Scientist: The target is a metal ABC transporter ATPase from Caballeronia, possibly just one domain of it: MGVGMQIACVGFAGSTALEGEAGVELVRLERFAKRIAGCHLAIEALHDHGGRALYDARLDLITRDYELIPVEHCTDADPNAAVHRAFDSAIRLLERESAASR

The starting design is a 77-residue minibinder: QNREFREETIAEFIRRYDEIEAIASEVERERAMQQLARDIAAAPKEPWNPPDEVYEENLERFSPAAAAEFRRERAQQ

Computed backbone of the complex, before any changes:
Amino acid sequence: MGVGMQIACVGFAGSTALEGEAGVELVRLERFAKRIAGCHLAIEALHDHGGRALYDARLDLITRDYELIPVEHCTDADPNAAVHRAFDSAIRLLERESAASR
Amino acid sequence: QNREFREETIAEFIRRYDEIEAIASEVERERAMQQLARDIAAAPKEPWNPPDEVYEENLERFSPAAAAEFRRERAQQ
Repeated sequence: MGVGMQIACVGFAGSTALEGEAGVELVRLERFAKRIAGCHLAIEALHDHGGRALYDARLDLITRDYELIPVEHCTDADPNAAVHRAFDSAIRLLERESAASR
Repeated sequence: QNREFREETIAEFIRRYDEIEAIASEVERERAMQQLARDIAAAPKEPWNPPDEVYEENLERFSPAAAAEFRRERAQQ
């Protein structure tokens, strides 16, 4: 029916704003709902580079058969940018598979 | 934490997203997308709970310690 999402924030407190931005990214996956049941988005704060926070966004897609498809993770100083790029990668992967199936 | 939108809400958000992407002005497009994000954050959500095996597999990839704790708690049910 729709695409579900679990969000985990590690090393920092999430926010309503971050959840809303992740929700916009989830809307981008809804057209693949026949293949994808949901996703698991993990955002981890990393503190090792000069004291500046970096955020690593990892996205696992979950198929309707409940198989996990890991997507290449993305790191950025802006957590929204990391999340956006992770979803870009997922969409490119799904679009390639759709083209291959034709 | 876990979420899934109602079906009629999904269709509305998809339509709004597509309309916003068609806006030529970058400033207006960004403003509209920020509003969509706020509306999505505020929207009523349904729980989404994949099978425990899938959740445990995600935990194992992310945090083996958390996965071990989850397995122990399941065994005590």

Where do they meet?

Colleague: Binder helices 1 and 2 lie against a target helix around V24 and V27. The binder's opening loop, its W48 loop and helix 3 cover target strands bearing M5, Q6, H40 and D60. All structures here, and all verdicts on binding, are computed rather than measured. Each round is compared with the template, the best design so far.

Scientist: What does N to H at position 2 do?

Colleague: Binder N2, in the opening loop, rests against target Q6 and hydrogen-bonds to it. The substitution is expected to be neutral, so the template stays. H2 has no steady target contact, which suggests that the hydrogen bond contributes little.

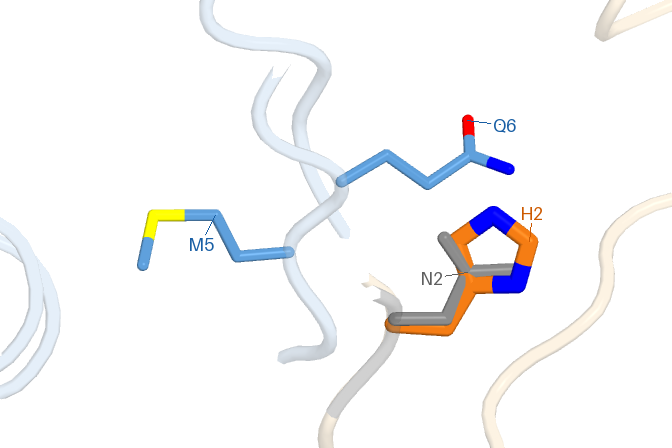
N to H at position 2 near target M5 and Q6, with the old side chain gray, the new one orange and target residues blue. The close-ups each come from a single predicted structure, whose polar contacts are dashed; the text counts only contacts that most of the models share.

Scientist: And I to M at position 40?

Colleague: Binder I40, in helix 2, sits against target G23 and V24. Methionine is expected to hurt and is dropped. It keeps both contacts and adds target V27, so contacts alone don't explain the result. A stiffer, branched side chain may fit better.

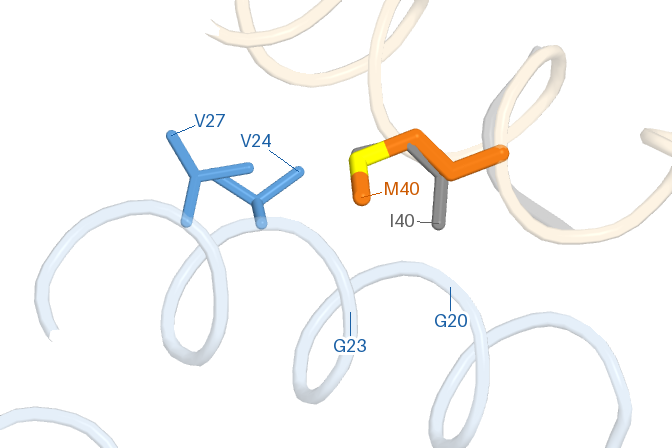
I to M at position 40, with target G20, G23, V24 and V27.

Scientist: What about Y to H at position 17 with A to L at position 41?

Colleague: Y17 in binder helix 1 covers target V24, V27 and R28, while A41 in helix 2 touches target T16. Predicted binding is about the same, and neither is kept. H17 loses target V24 and L41 adds target E19 and G20, so a loss and a gain may cancel.

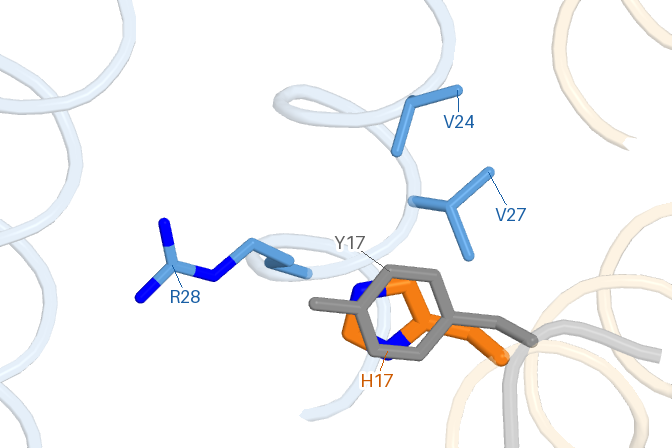
Y to H at position 17, with target V24, V27 and R28.

Scientist: How do I to H at position 14 and W to L at position 48 fare?

Colleague: Binder I14, in helix 1, touches target E30. W48 spreads over target G4, M5, Q6, A37, G38 and I62. The pair is expected to hurt greatly and is discarded. No reliable bound structure emerges. Leucine may be too small to replace the broad ring, but histidine could share the blame.

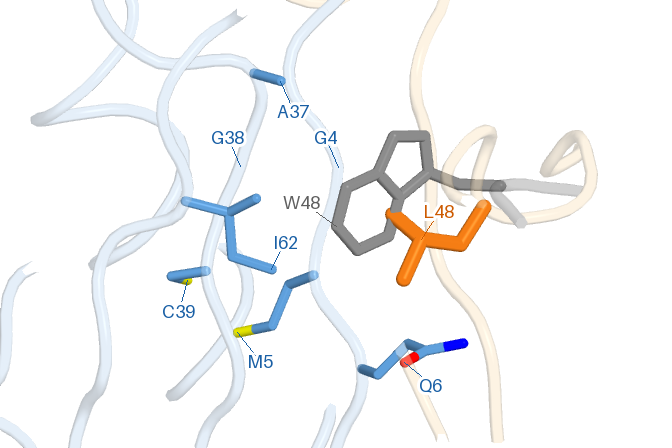
W to L at position 48, with target residues including M5, Q6 and I62.

Scientist: Next is Y to R at position 17 with V to M at position 54.

Colleague: Binder Y17 lies on target V24, V27 and R28, and V54 in helix 3 meets target I62 and Y66. This is expected to hurt badly, so the template stands. The binder's placement is too uncertain to read contacts. Arginine might be repelled by target R28, though its effect isn't isolated.

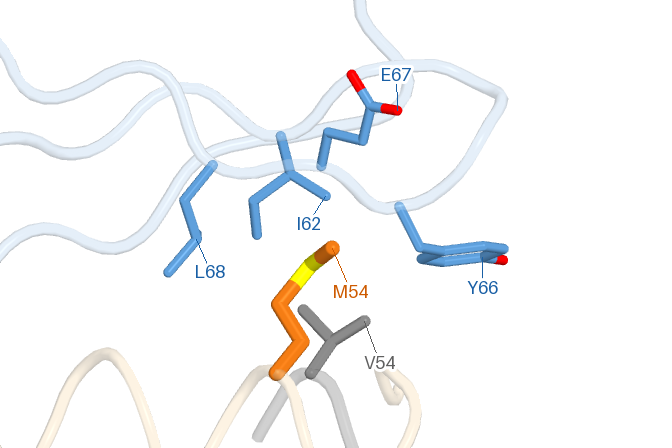
V to M at position 54, with target I62, Y66, E67 and L68.

Scientist: What about R to F at position 3 and N to S at position 58?

Colleague: Binder R3 lies against target M5, pairs backbones with it, and hydrogen-bonds to the backbone of target E19. N58, in helix 3, touches target H40 and L68 and bonds to D60. Together the substitutions are expected to help, and both enter the template. F3 keeps the backbone pairing and nestles against target M5, I7 and L26, a nonpolar patch that probably suits a ring. S58 adds a hydrogen bond to target H40. Either could be responsible.

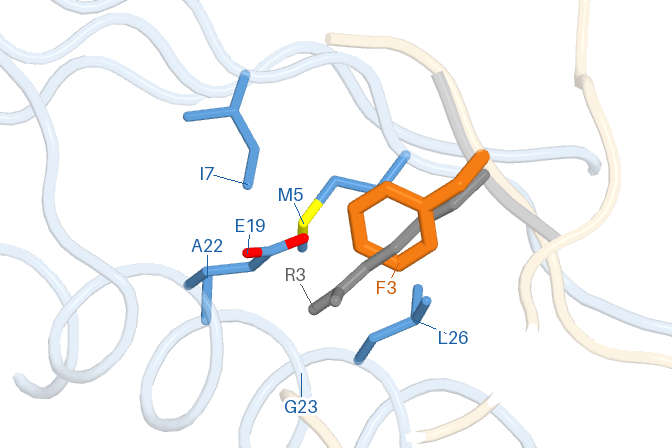
R to F at position 3, with target residues including M5, I7, E19 and L26.

Scientist: Then N to L at position 2 with F to Y at position 3?

Colleague: Binder N2 bonds to target Q6, and F3 touches target M5, I7 and L26. Little change in binding is expected, and neither carries forward. L2 touches Q6 without the hydrogen bond, while Y3 keeps only its M5 contacts. Binder helix 2 regains contact with target E21 and V24, perhaps compensating.

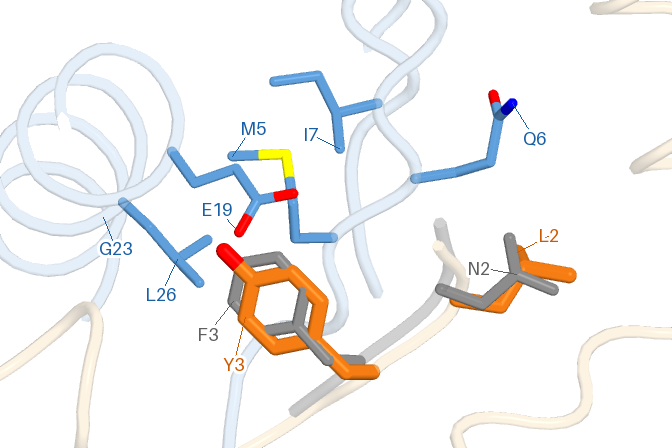
N to L at position 2 and F to Y at position 3, near target M5, Q6, I7 and L26.

Scientist: What does E to F at position 7 do?

Colleague: Binder E7, in helix 1, only grazes target M1. The round is predicted to be a draw, so E7 stays. F7 reaches target G23 and L26, but binder F3 loses its packing against target M5, possibly offsetting the gain.

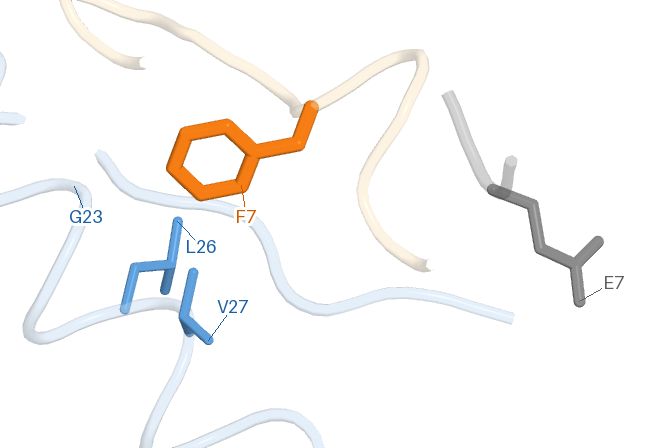
E to F at position 7 near target G23, L26 and V27, with the old binder overlaid on the new pose.

Scientist: And F to T at position 3 with I to N at position 14?

Colleague: Binder F3 occupies the patch at target M5, I7 and L26, and I14 rests on target E30. These are expected to hurt and are set aside. T3 retains only the backbone pairing. N14 still touches E30 and adds a hydrogen bond to the backbone of target V27. Lost nonpolar packing plausibly outweighs that bond.

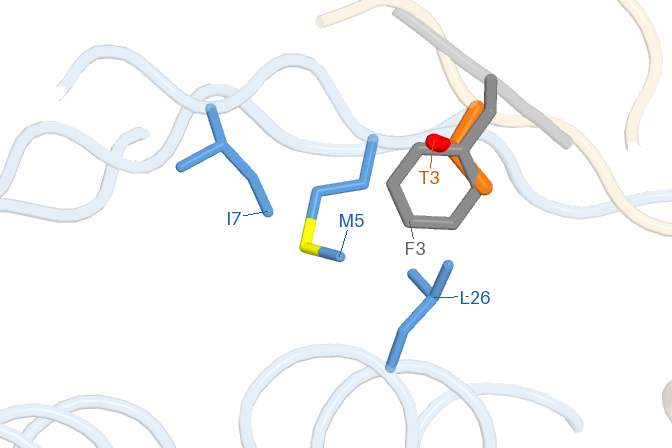
F to T at position 3, with target M5, I7 and L26.

Scientist: How about W to P at position 48 and V to P at position 54?

Colleague: Binder W48 covers target G4, M5, Q6, G38 and I62, and V54 meets target I62 and Y66. The prolines are expected to hurt, leaving the template as it is. P48 merely brushes the target, while P54 keeps both partners. Losing the ring is a likely cause, although proline could also strain helix 3.

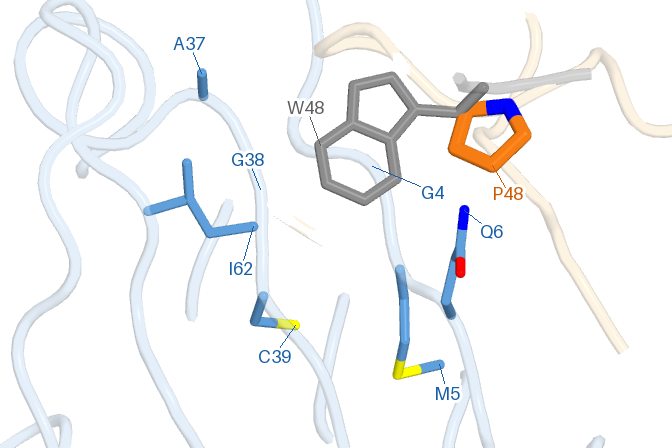
W to P at position 48, with target residues including G4, M5, Q6 and I62.

Scientist: What of D to E at position 18 with L to E at position 59?

Colleague: D18 in binder helix 1 has no steady partner on the target, and L59 in helix 3 touches target H40. Binding is expected to hold level, and neither is adopted. Neither glutamate settles on the target. Binder W48 picks up target H40, which may cover for the leucine.

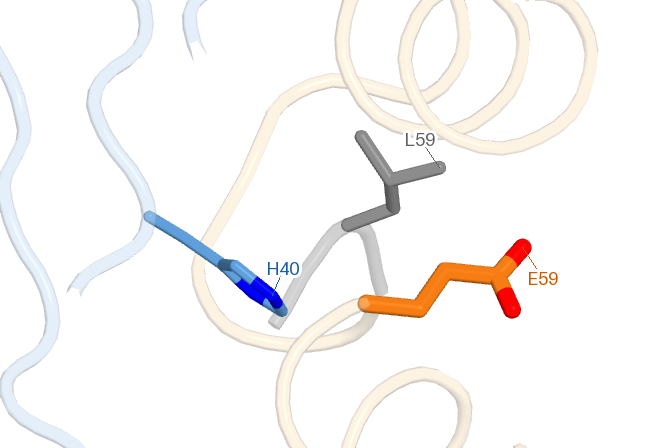
L to E at position 59, with target H40.

Scientist: Next, Q to M at position 1 and A to Y at position 37?

Colleague: Binder Q1 pairs backbones with target I7, and binder A37, in helix 2, sits against target G20. The combination is expected to hurt and is dropped. The methionine preserves the pairing. Y37 leaves G20 for target E21 and V24, hydrogen-bonding to E21. It may be too bulky where the helices approach closely, but it isn't tested alone.

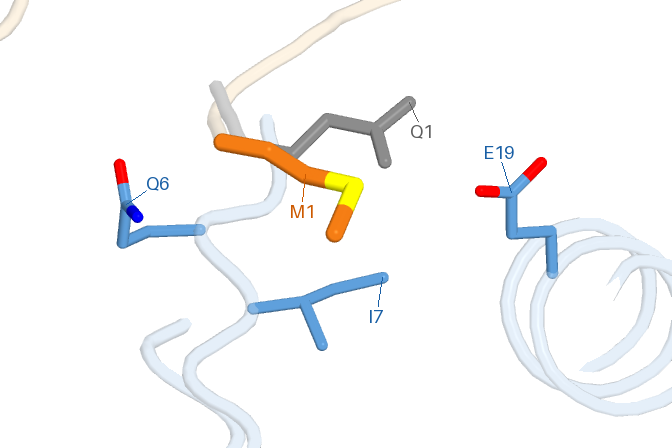
Q to M at position 1, with target Q6, I7 and E19.

Scientist: And F to Q at position 5 with R to Y at position 61?

Colleague: F5 in the binder's opening loop touches target L26. R61, ending helix 3, forms a salt bridge with target D60 and touches P70. This round is expected to hurt, so both originals stay. Q5 loses steady contact, Y61 lies against target R58, and binder F3 also lets go of L26. Uncovering that leucine may be part of the cost.

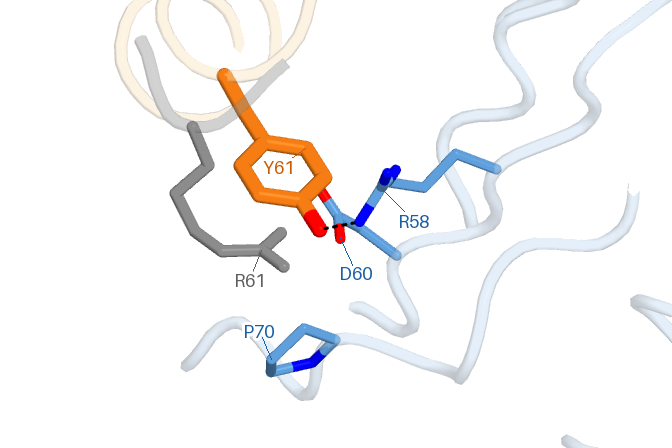
R to Y at position 61, with target R58, D60 and P70.

Scientist: What about Y to F at position 55?

Colleague: Binder Y55, in helix 3, leans on target Q6 and H40. No real difference in binding is predicted, and Y55 remains. F55 makes the same contacts, so the hydroxyl seems dispensable.

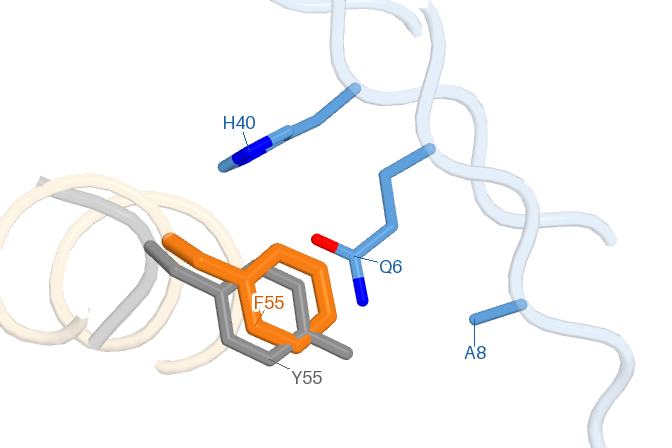
Y to F at position 55, with target Q6, A8 and H40.

Scientist: How do Q to S at position 1 and R to G at position 61 fare?

Colleague: Binder Q1 has its backbone bond to target I7, and R61 engages target D60 and P70. The pair is expected to help, and both join the template. S1 keeps the backbone bond, while G61 gives up the salt bridge and bonds through its backbone to target R58. Glycine's flexibility may permit that at a helix end, though S1 could contribute too. The gain comes despite binder F3 losing target I7 and L26.

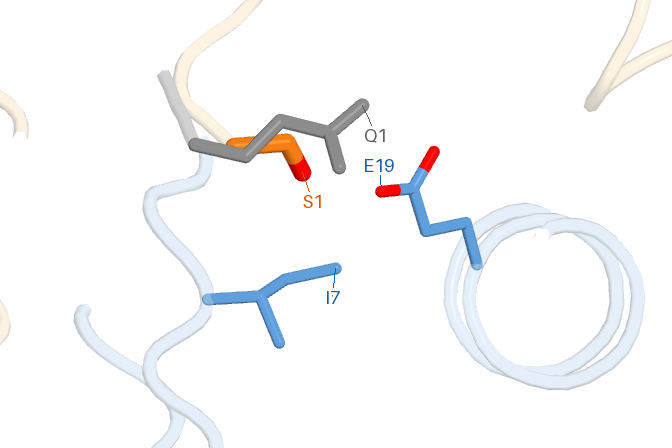
Q to S at position 1, with target I7 and E19.

Scientist: Then F to W at position 70?

Colleague: Binder F70, in helix 4, lies across target Q6, I7, A8, H40, L41 and A42, and its backbone bonds to Q6. Tryptophan is expected to hurt, so F70 stays. W70 loses that bond and the I7 contact, suggesting that the larger ring sits less well on the strands.

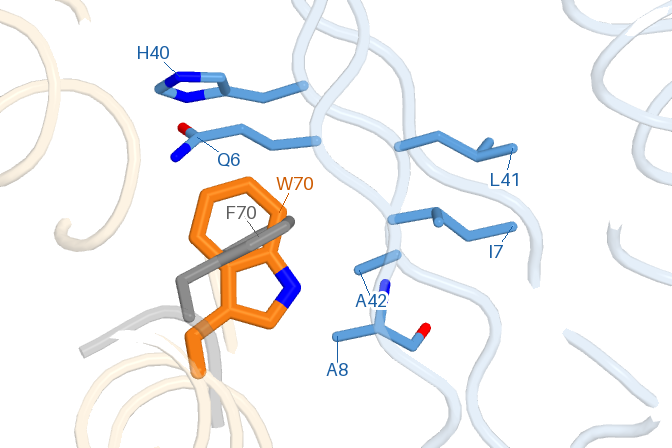
F to W at position 70, with target Q6, I7, A8, H40, L41 and A42.

Scientist: What does P to E at position 50 do?

Colleague: In this template, binder loop residue P50 has no steady target contact. The substitution is expected to help and is carried forward. E50 hydrogen-bonds to target H40, and binder S58 regains its bond to target D60, though S1 loses its backbone pairing. A carboxylate is a good partner for histidine, which probably explains the benefit.

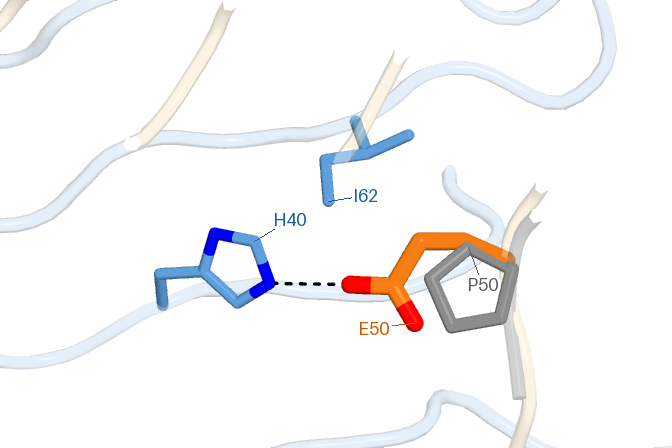
P to E at position 50, with target H40 and I62.

Scientist: And I to V at position 14?

Colleague: Binder I14 rests on target E30. Valine is expected to leave binding much the same and isn't adopted. It still reaches E30, so a slightly smaller branched side chain apparently suffices.

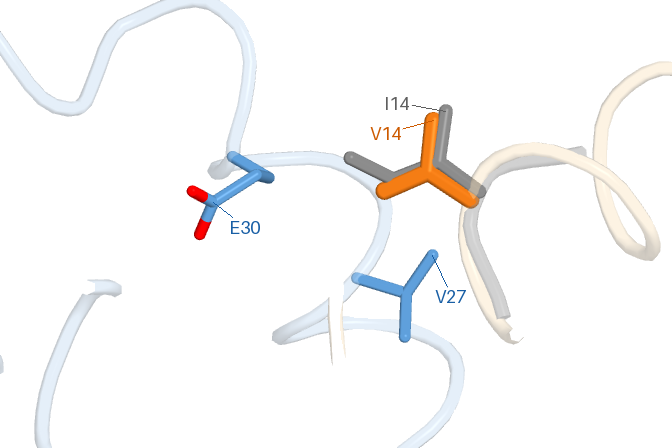
I to V at position 14, with target V27 and E30.

Scientist: What about W to L at position 48 with E to Q at position 50?

Colleague: Binder W48 now covers target G4, M5, A37, G38, H40 and I62, and E50 bonds to H40. Changing both is expected to hurt, so the template holds. L48 reaches only target G4 and Q6, and Q50 skims the surface without the hydrogen bond. Both losses may matter.

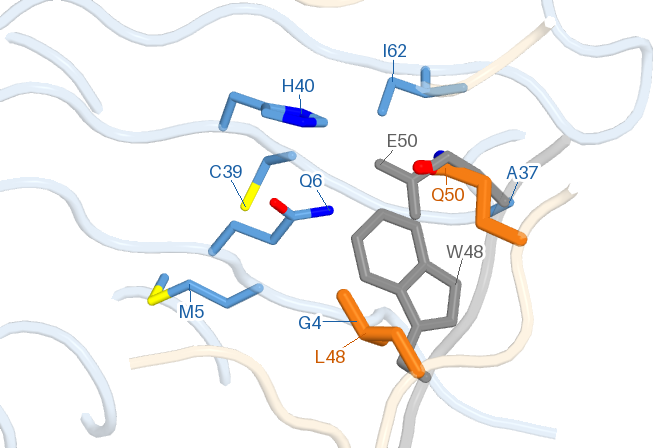
W to L at position 48 and E to Q at position 50, near target G4, Q6, H40 and I62.

Scientist: Which design ranks highest overall?

Colleague: The one carrying S1, F3, E50, S58 and G61: SNFEFREETIAEFIRRYDEIEAIASEVERERAMQQLARDIAAAPKEPWNEPDEVYEESLEGFSPAAAAEFRRERAQQ

It is predicted to bind far better than the start, and its interface is modelled with confidence.

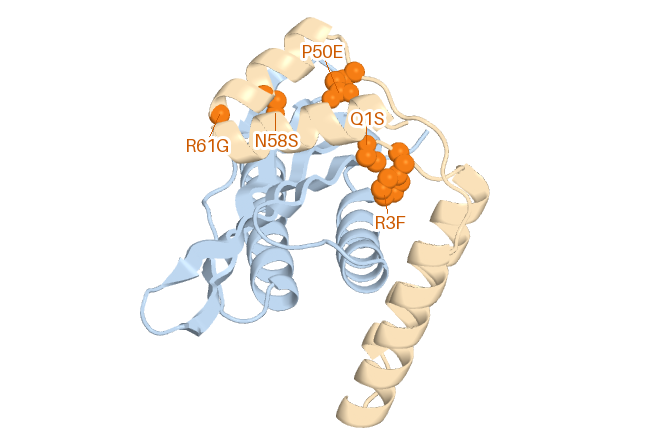
The whole final complex, with the target pale blue, the binder pale orange and side chains that differ from the start as orange spheres.

Scientist: So what does this target want from a binder?

Colleague: The predictions favor aromatic rings against the target's strands: binder W48, F70 and a ring at position 3, whose backbone pairs with target M5. Nearby they favor hydrogen-bond partners, with binder E50 facing target H40, S58 facing target H40 and D60, and the G61 backbone facing target R58. Of the retained substitutions, only E50 is tested alone. Along the target helix, they favor isoleucine at binder position 40, accept isoleucine or valine at 14, and retain a ring at 17.

They argue against methionine at binder position 40 and tryptophan at 70. Paired substitutions also suggest, less firmly, avoiding the loss of W48, polar residues at 3, 5 and 14, arginine at 17, tyrosine at 37 or 61, and methionine or proline at 54. Fit appears to matter more than simply touching more of the target.